# Mutating a minibinder against a Streptomyces AIM24 family protein

The target was an AIM24 family protein from Streptomyces, or possibly one domain of it. The binding site lay mostly on its beta strands and extended into nearby loops, offering a mix of hydrophobic side chains, exposed backbone and acidic residues.

Target sequence: MLTTKDEHGGRLLHAFNVTSGYAESCTVAEKGKALFGGERLHLAGASAAMLPLGLAAGGLHIAYATAEITGIADGRVTFRSLGDEAVVAVDGRARCEGAKSSYEGGRTILRVRRGEFTVRKG

The starting design was an 82-residue minibinder with three helices, the first of which supplied most of the interface.

Starting sequence: SDSTAELIAALREARRAIEVLFRALEILKRRRDSPLYKRIDNRIADYLAALRRGRSDRENIEASRRFIREAREDAREVEALQ

The predicted pose of the binder on its target:
């Protein structure tokens, strides 16, 4: 795995499953601390994923997501899920149609059971 | 304009190119000693090293766009073997 940073200090974690044809499911830690809130990442064989960590995009501050960003527009970010459920944590208030939502410690946690979905500010 | 969106778009396209090259390496799995296999393997490694060294959105965008062009050429060469 490797992490890239944007100009604002936001990170994208790059994960690679190099196994031939075998899907993998794992948790990720950095310096002994769970990333992605301890959620499992699901990667198909011979595939890669690029996942946000502390990333400012579309007017949202995405603390983490287990889904890939596919679009950024003013006030919203579109995602594609890796597995059956995606988890998106946004600092402040956010909403997503059809998601299970909770608000904990100034952070909105969205659990989404769709292949593609949009997260909106507010 | 926001360079984060441009960076993510370039990285997404490069990720798709990596996946194409993973499939190319699988096609070539019985020819691991071949110059083509080694070139593709080295191209992926060199791209990831460039991302690790990248100090700006511009550098990472440029590295990604070069990699995408080179990966497309590699993919066409592998496809021609089939």

Every structure and change in binding described here came from computation, with nothing measured at the bench. Each mutant was made from the best design so far, called the template, and compared with it. Mutations always refer to the binder.

1. Ser3Val and Arg52Tyr together ranked lower than the starting design. In helix 1, Ser3 had hydrogen bonded to the target's Glu7, and in helix 2, Arg52 had rested against the target's Leu2. Valine has no hydroxyl for that bond, and tyrosine is stiffer than arginine. The mutant could not be placed reliably on the target, and neither mutation could be singled out as the cause.

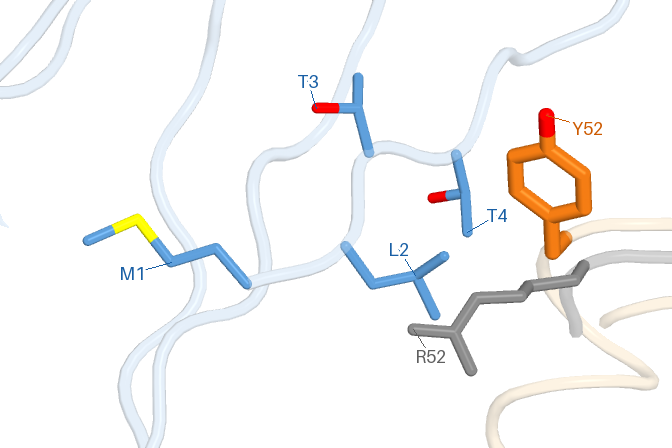
Arg52Tyr near target Met1, Leu2, Thr3 and Thr4, with the old side chain in gray, the new one in orange and target residues in blue. Only one of the repeated predictions is pictured each time, with dashes for its possible hydrogen bonds; the text follows the consensus of the predictions, so the two can differ.

2. Asp57Asn, in helix 3, left the modelled interaction about the same. Aspartate had packed against the target's Asp6 and Glu7 and bonded to the Glu7 backbone, despite their shared negative charge. Asparagine removed the repulsion and made a bond through its own backbone, but the packing disappeared, as did contacts from binder Ser3, Thr4 and Leu7. These effects may have cancelled, and the template stayed as it was.

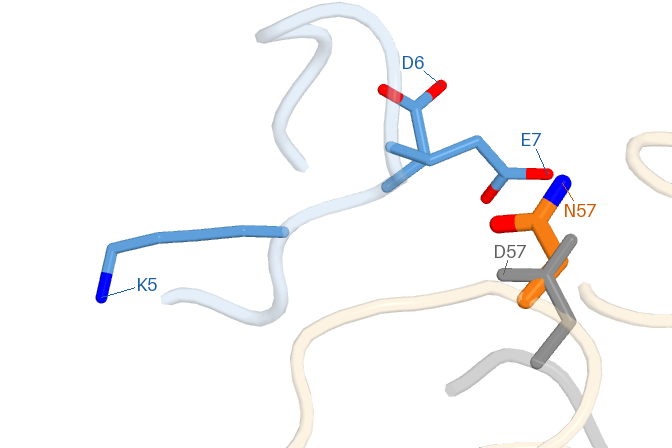
Asp57Asn beside target Lys5, Asp6 and Glu7.

3. With Thr4Glu in helix 1, the ranking hardly moved. Threonine's hydrogen bond to the target's Asp6 gave way to packing against the same residue, now with two negative charges close together. That unpromising exchange was tolerated, suggesting the bond contributed little. The mutation was not kept.

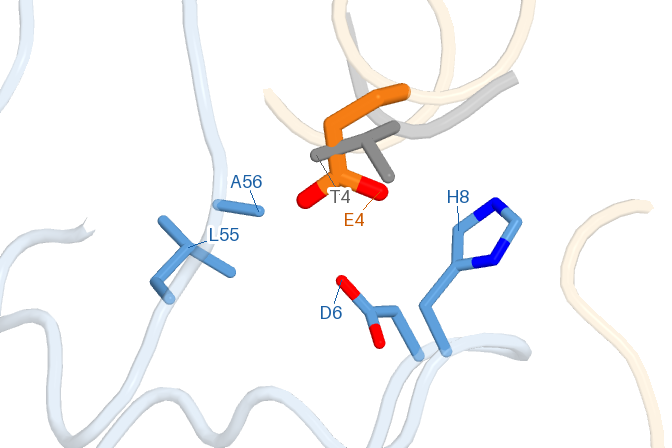
Thr4Glu with target Asp6, His8, Leu55 and Ala56.

4. Leu7Tyr and Glu79Ala made the modelled interaction stronger, and this mutant became the template. In helix 1, Leu7 had packed only against the target's Asp6. Tyrosine kept that contact, reached the target's Leu12 and hydrogen bonded to the target's Thr4, a good use of a ring with a polar tip. Binder Ala5 also met target Ile72, while binder Thr4 lost its bond to Asp6. Position 79, in helix 3, had no lasting target contact either way, so tyrosine seemed the likelier contributor, although it was not tested alone.

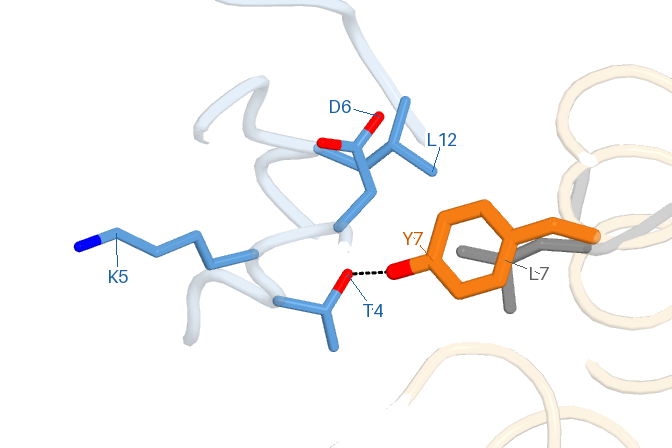
Leu7Tyr among target Thr4, Lys5, Asp6 and Leu12.

5. Glu19Arg, in helix 1, ranked lower. Glutamate had lain against the target's Ser47 and hydrogen bonded to the backbone of its Ala48. Arginine retained only the Ser47 contact, so losing the hold on Ala48 was a plausible cost.

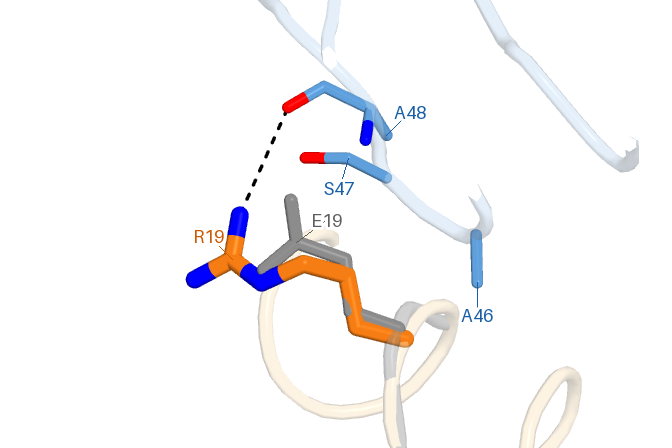
Glu19Arg next to target Ala46, Ser47 and Ala48.

6. Phe22Tyr weakened the modelled interaction. In the template, this helix 1 ring packed against the target's Phe16, Val18 and Ala46. Tyrosine kept the last two but exchanged Phe16 for Ser47. The added hydroxyl may have shifted the ring away from its aromatic partner.

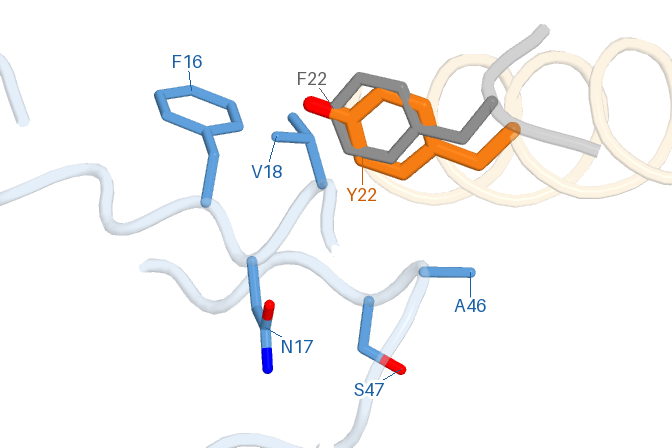
Phe22Tyr with target Phe16, Asn17, Val18, Ala46 and Ser47.

7. Ile8Asp ranked far below the template. Isoleucine in helix 1 had packed against the target's Ile69, whereas the mutant had no dependable binding pose. Burying a charge against a hydrophobic surface is expensive, which probably contributed to the large drop.

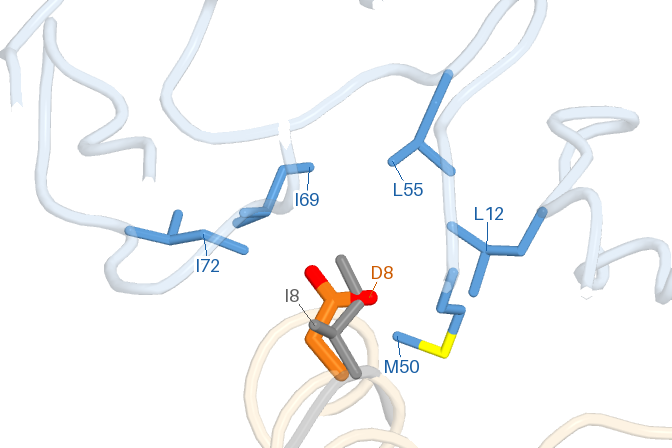
Ile8Asp, laid onto the earlier design's pose, near target Leu12, Met50, Leu55, Ile69 and Ile72.

8. Ala5Asp made no real difference to the ranking and was not adopted. Both side chains touched the target's Ile72, and farther along helix 1, binder Glu26 gained a hydrogen bond to target Ser20. Position 5 was perhaps exposed enough to keep a carboxylate in water.

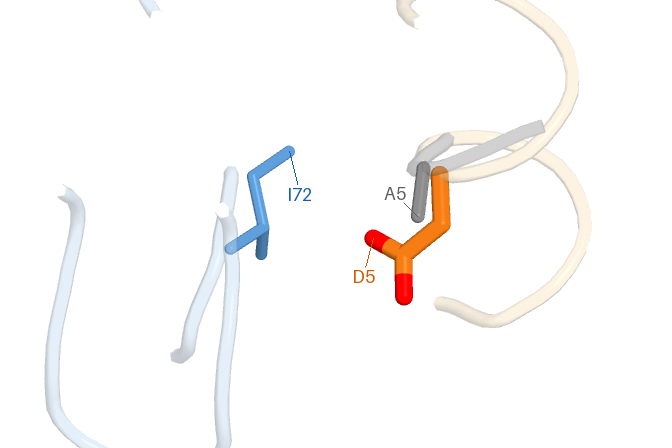
Ala5Asp beside target Ile72.

9. Combining Ile8Pro with Glu19Asp made the modelled interaction much weaker. The original residues had contacted the target's Ile69, Ser47 and Ala48, but no trustworthy pose emerged for the mutant. Proline can disrupt a helix, and aspartate has less reach than glutamate. Either or both could have been responsible.

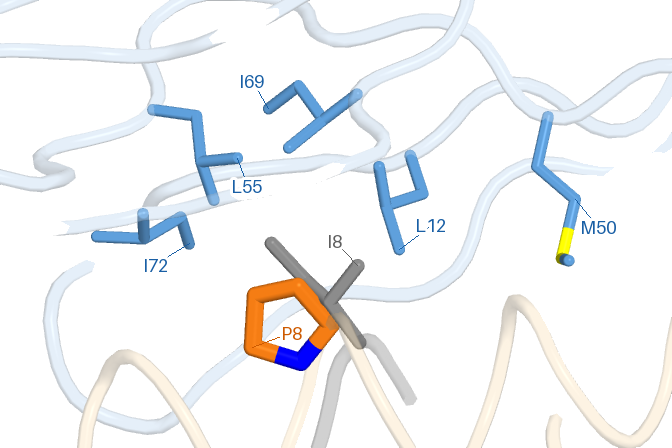
Ile8Pro near target Leu12, Met50, Leu55, Ile69 and Ile72.

10. Glu19Gly brought the ranking down. Without a side chain, position 19 lost the packing against target Ser47 and the bond to the Ala48 backbone, and only grazed Ala46. Glycine may also have loosened the helix.

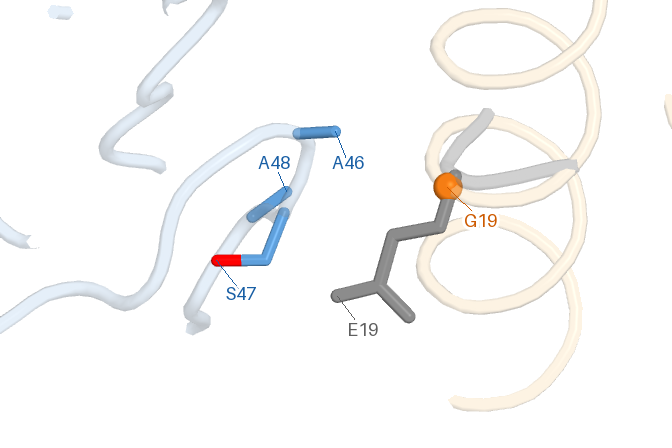
Glu19Gly opposite target Ala46, Ser47 and Ala48.

11. The pair Arg23Phe and Asp57Asn ranked lower. Position 23, in helix 1, made no consistent target contact as either residue. Asn57 still packed against the target's Asp6 and Glu7, shedding both the charge repulsion and the hydrogen bond. Asp57Asn alone had been neutral on the earlier template, hinting that an exposed phenylalanine was a liability, but the comparison was indirect.

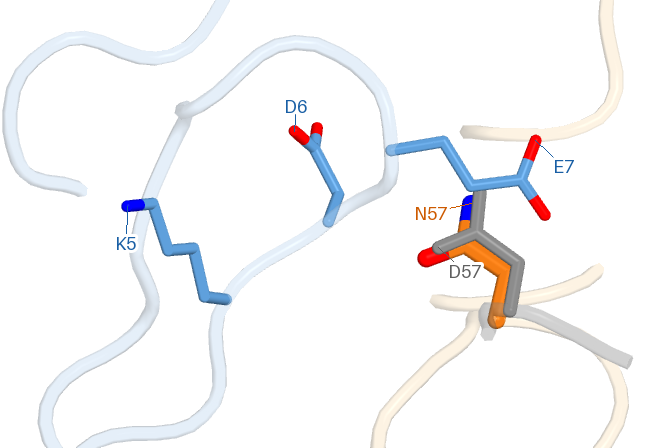
Asp57Asn with target Lys5, Asp6 and Glu7.

12. After Glu19Phe, the modelled interaction was essentially unchanged. The ring could not make glutamate's hydrogen bond, but it covered the target's Phe16, Ala46, Ser47 and Ala48, and several other helix 1 contacts rearranged. Broader packing apparently made up for the missing bond. The template kept Glu19.

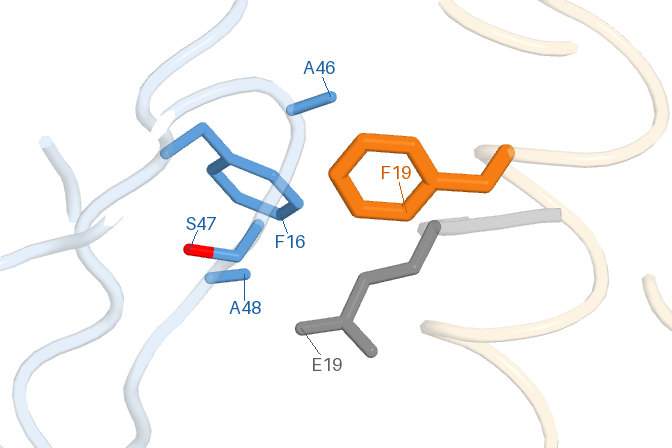
Phe and Glu at position 19, showing Glu19Phe against target Phe16, Ala46, Ser47 and Ala48.

13. Arg15Trp, in helix 1, sent the ranking sharply lower. Arginine had packed against the target's Ala48, Ala49 and Glu68, bonded to the Ala48 backbone and formed a salt bridge with Glu68. Tryptophan kept only the Ala48 packing, and new contacts from binder Ile8 and Arg12 to target Met50 did not compensate. The rigid double ring probably fitted poorly, giving little in return for what was lost.

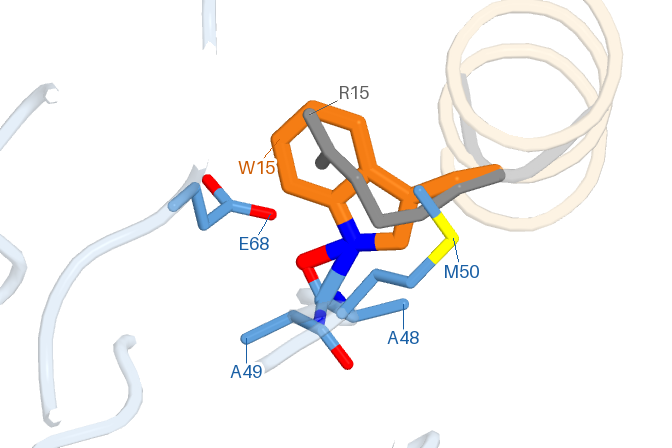
Arg15Trp with target Ala48, Ala49, Met50 and Glu68.

14. Leu11Ile greatly weakened the modelled interaction. Leucine had nestled against the target's His14 and Met50, but the mutant's position on the target was uncertain. Isoleucine is the same size and branches closer to the backbone, so this spot on helix 1 seemed sensitive to shape.

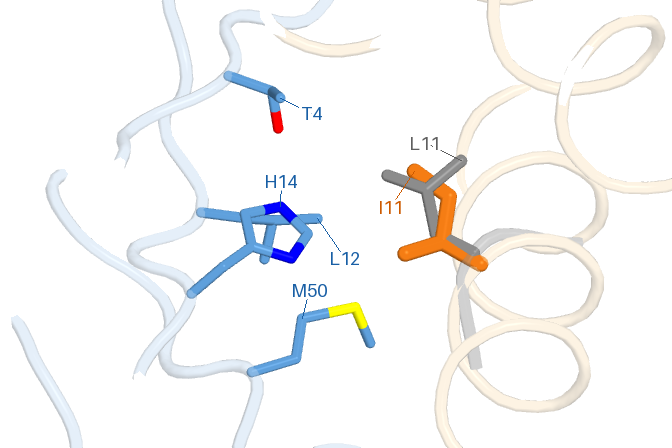
Leu11Ile near target Thr4, Leu12, His14 and Met50.

15. Ala5Glu with Ser56Asp ranked below the template. Glu5 only brushed the target's Ile72, where alanine had packed, and loop position 56 lost its faint contact with the target's Glu7. Extra negative charge near that acidic loop may have hurt, though the two mutations were not separated.

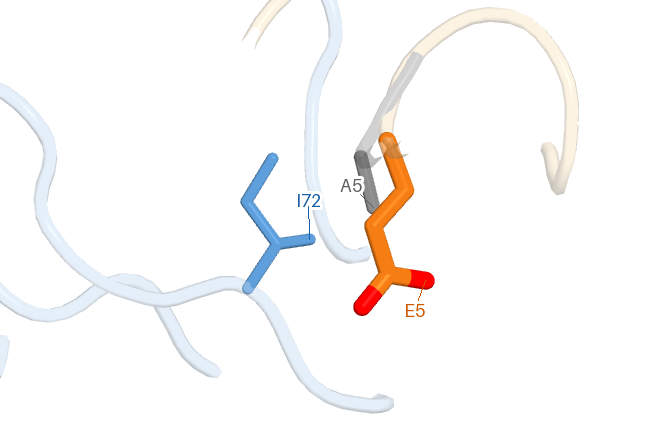
Ala5Glu next to target Ile72.

16. Leu25Tyr ranked higher and was carried forward in a new template. Leucine, in helix 1, had made no persistent contact with the target. The longer tyrosine reached the target's Val18, and binder Phe22 gained a contact with target Asn17. The gain probably came from extending the packed surface at this end of the site.

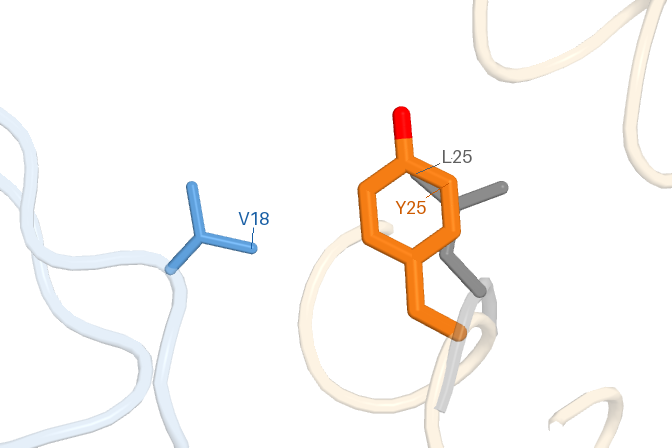
Leu25Tyr beside target Val18.

17. Glu73Ala neither raised nor lowered the ranking appreciably. This helix 3 position had no regular contact with the target before or after, which fitted the neutral result. The template was unchanged.

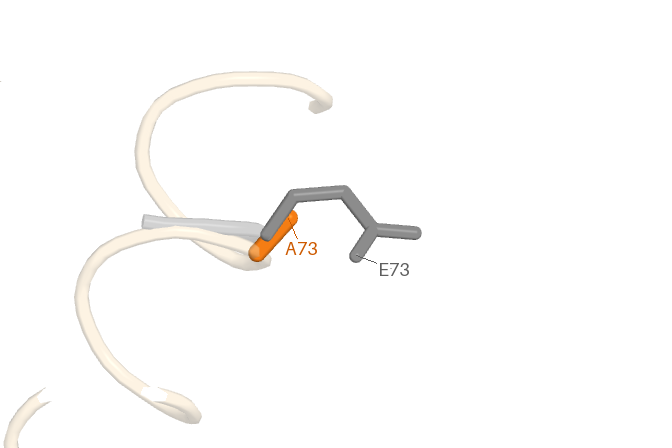
Glu73Ala, with no target residue close enough to be drawn.

18. With Leu11Tyr and Glu19Asn, the modelled interaction got weaker. Tyr11 still packed against the target's His14 and Met50, but Asn19 lost its hold on the target's Ser47 and Ala48. Binder Ile18 and Phe22 also left target Phe16, and Phe22 left Asn17. The shorter residue at 19 could explain the drop, as could a bulky Tyr11 nudging the helix.

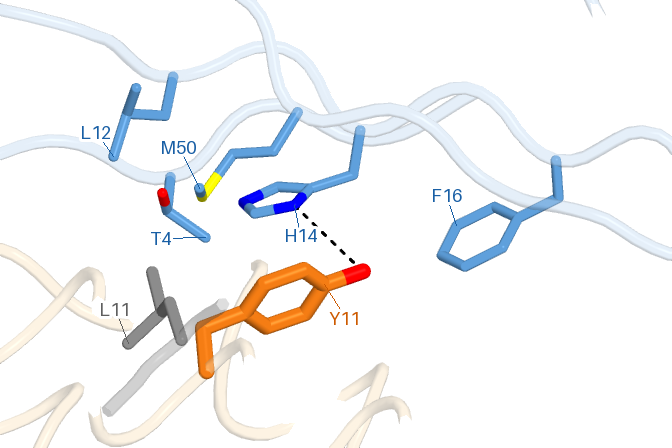
Leu11Tyr among target Thr4, Leu12, His14, Phe16 and Met50.

19. Arg15Met strengthened the modelled interaction and was kept. Methionine gave up arginine's polar bonds and its contact with target Ala49, but packed against the target's His14, Phe16, Ala48 and Met50. Meanwhile, binder Arg16 took over both the Glu68 salt bridge and the bond to the Ala48 backbone. Unlike tryptophan, the slim, flexible side chain apparently filled a largely hydrophobic patch while its neighbor preserved the polar contacts.

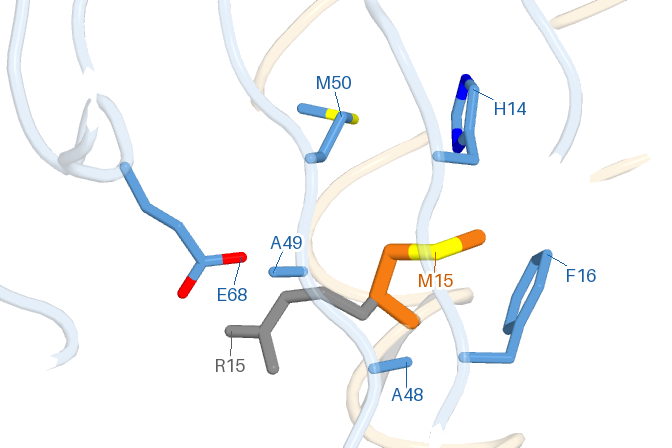
Arg15Met with target His14, Phe16, Ala48, Ala49, Met50 and Glu68.

That last mutant was the best design overall. Carrying Leu7Tyr, Arg15Met, Leu25Tyr and Glu79Ala, it ranked far higher than the start and had a confidently predicted interface.

Final sequence: SDSTAEYIAALREAMRAIEVLFRAYEILKRRRDSPLYKRIDNRIADYLAALRRGRSDRENIEASRRFIREAREDAREVAALQ

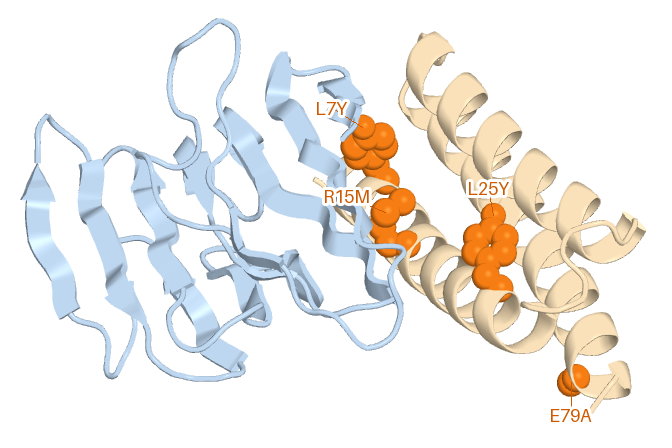
The final complex, with the target in pale blue, the binder in pale orange and side chains that differ from the start as orange spheres.

For this target, the predictions favored a hydrophobic stripe along helix 1. At its core were binder Ile8 against target Ile69 and Ile72, Leu11 against His14 and Met50, a flexible Met15 reaching Phe16 and Met50, and Phe22 over Phe16 and Val18. Tyrosines suited both ends, with position 7 bonding to target Thr4 and position 25 covering Val18. Binder Leu48, Leu51 and Arg52 added support around target Leu2.

Beside that stripe, the predictions favored an arginine paired with target Glu68, supplied finally by position 16, and a side chain at 19 that engaged target Ala48, whether by glutamate's hydrogen bond or phenylalanine's packing. They argued against aspartate at 8, isoleucine at 11, tryptophan at 15, arginine or glycine at 19, and tyrosine at 22. Removing the charge at 57 or 73 offered no predicted benefit on its own.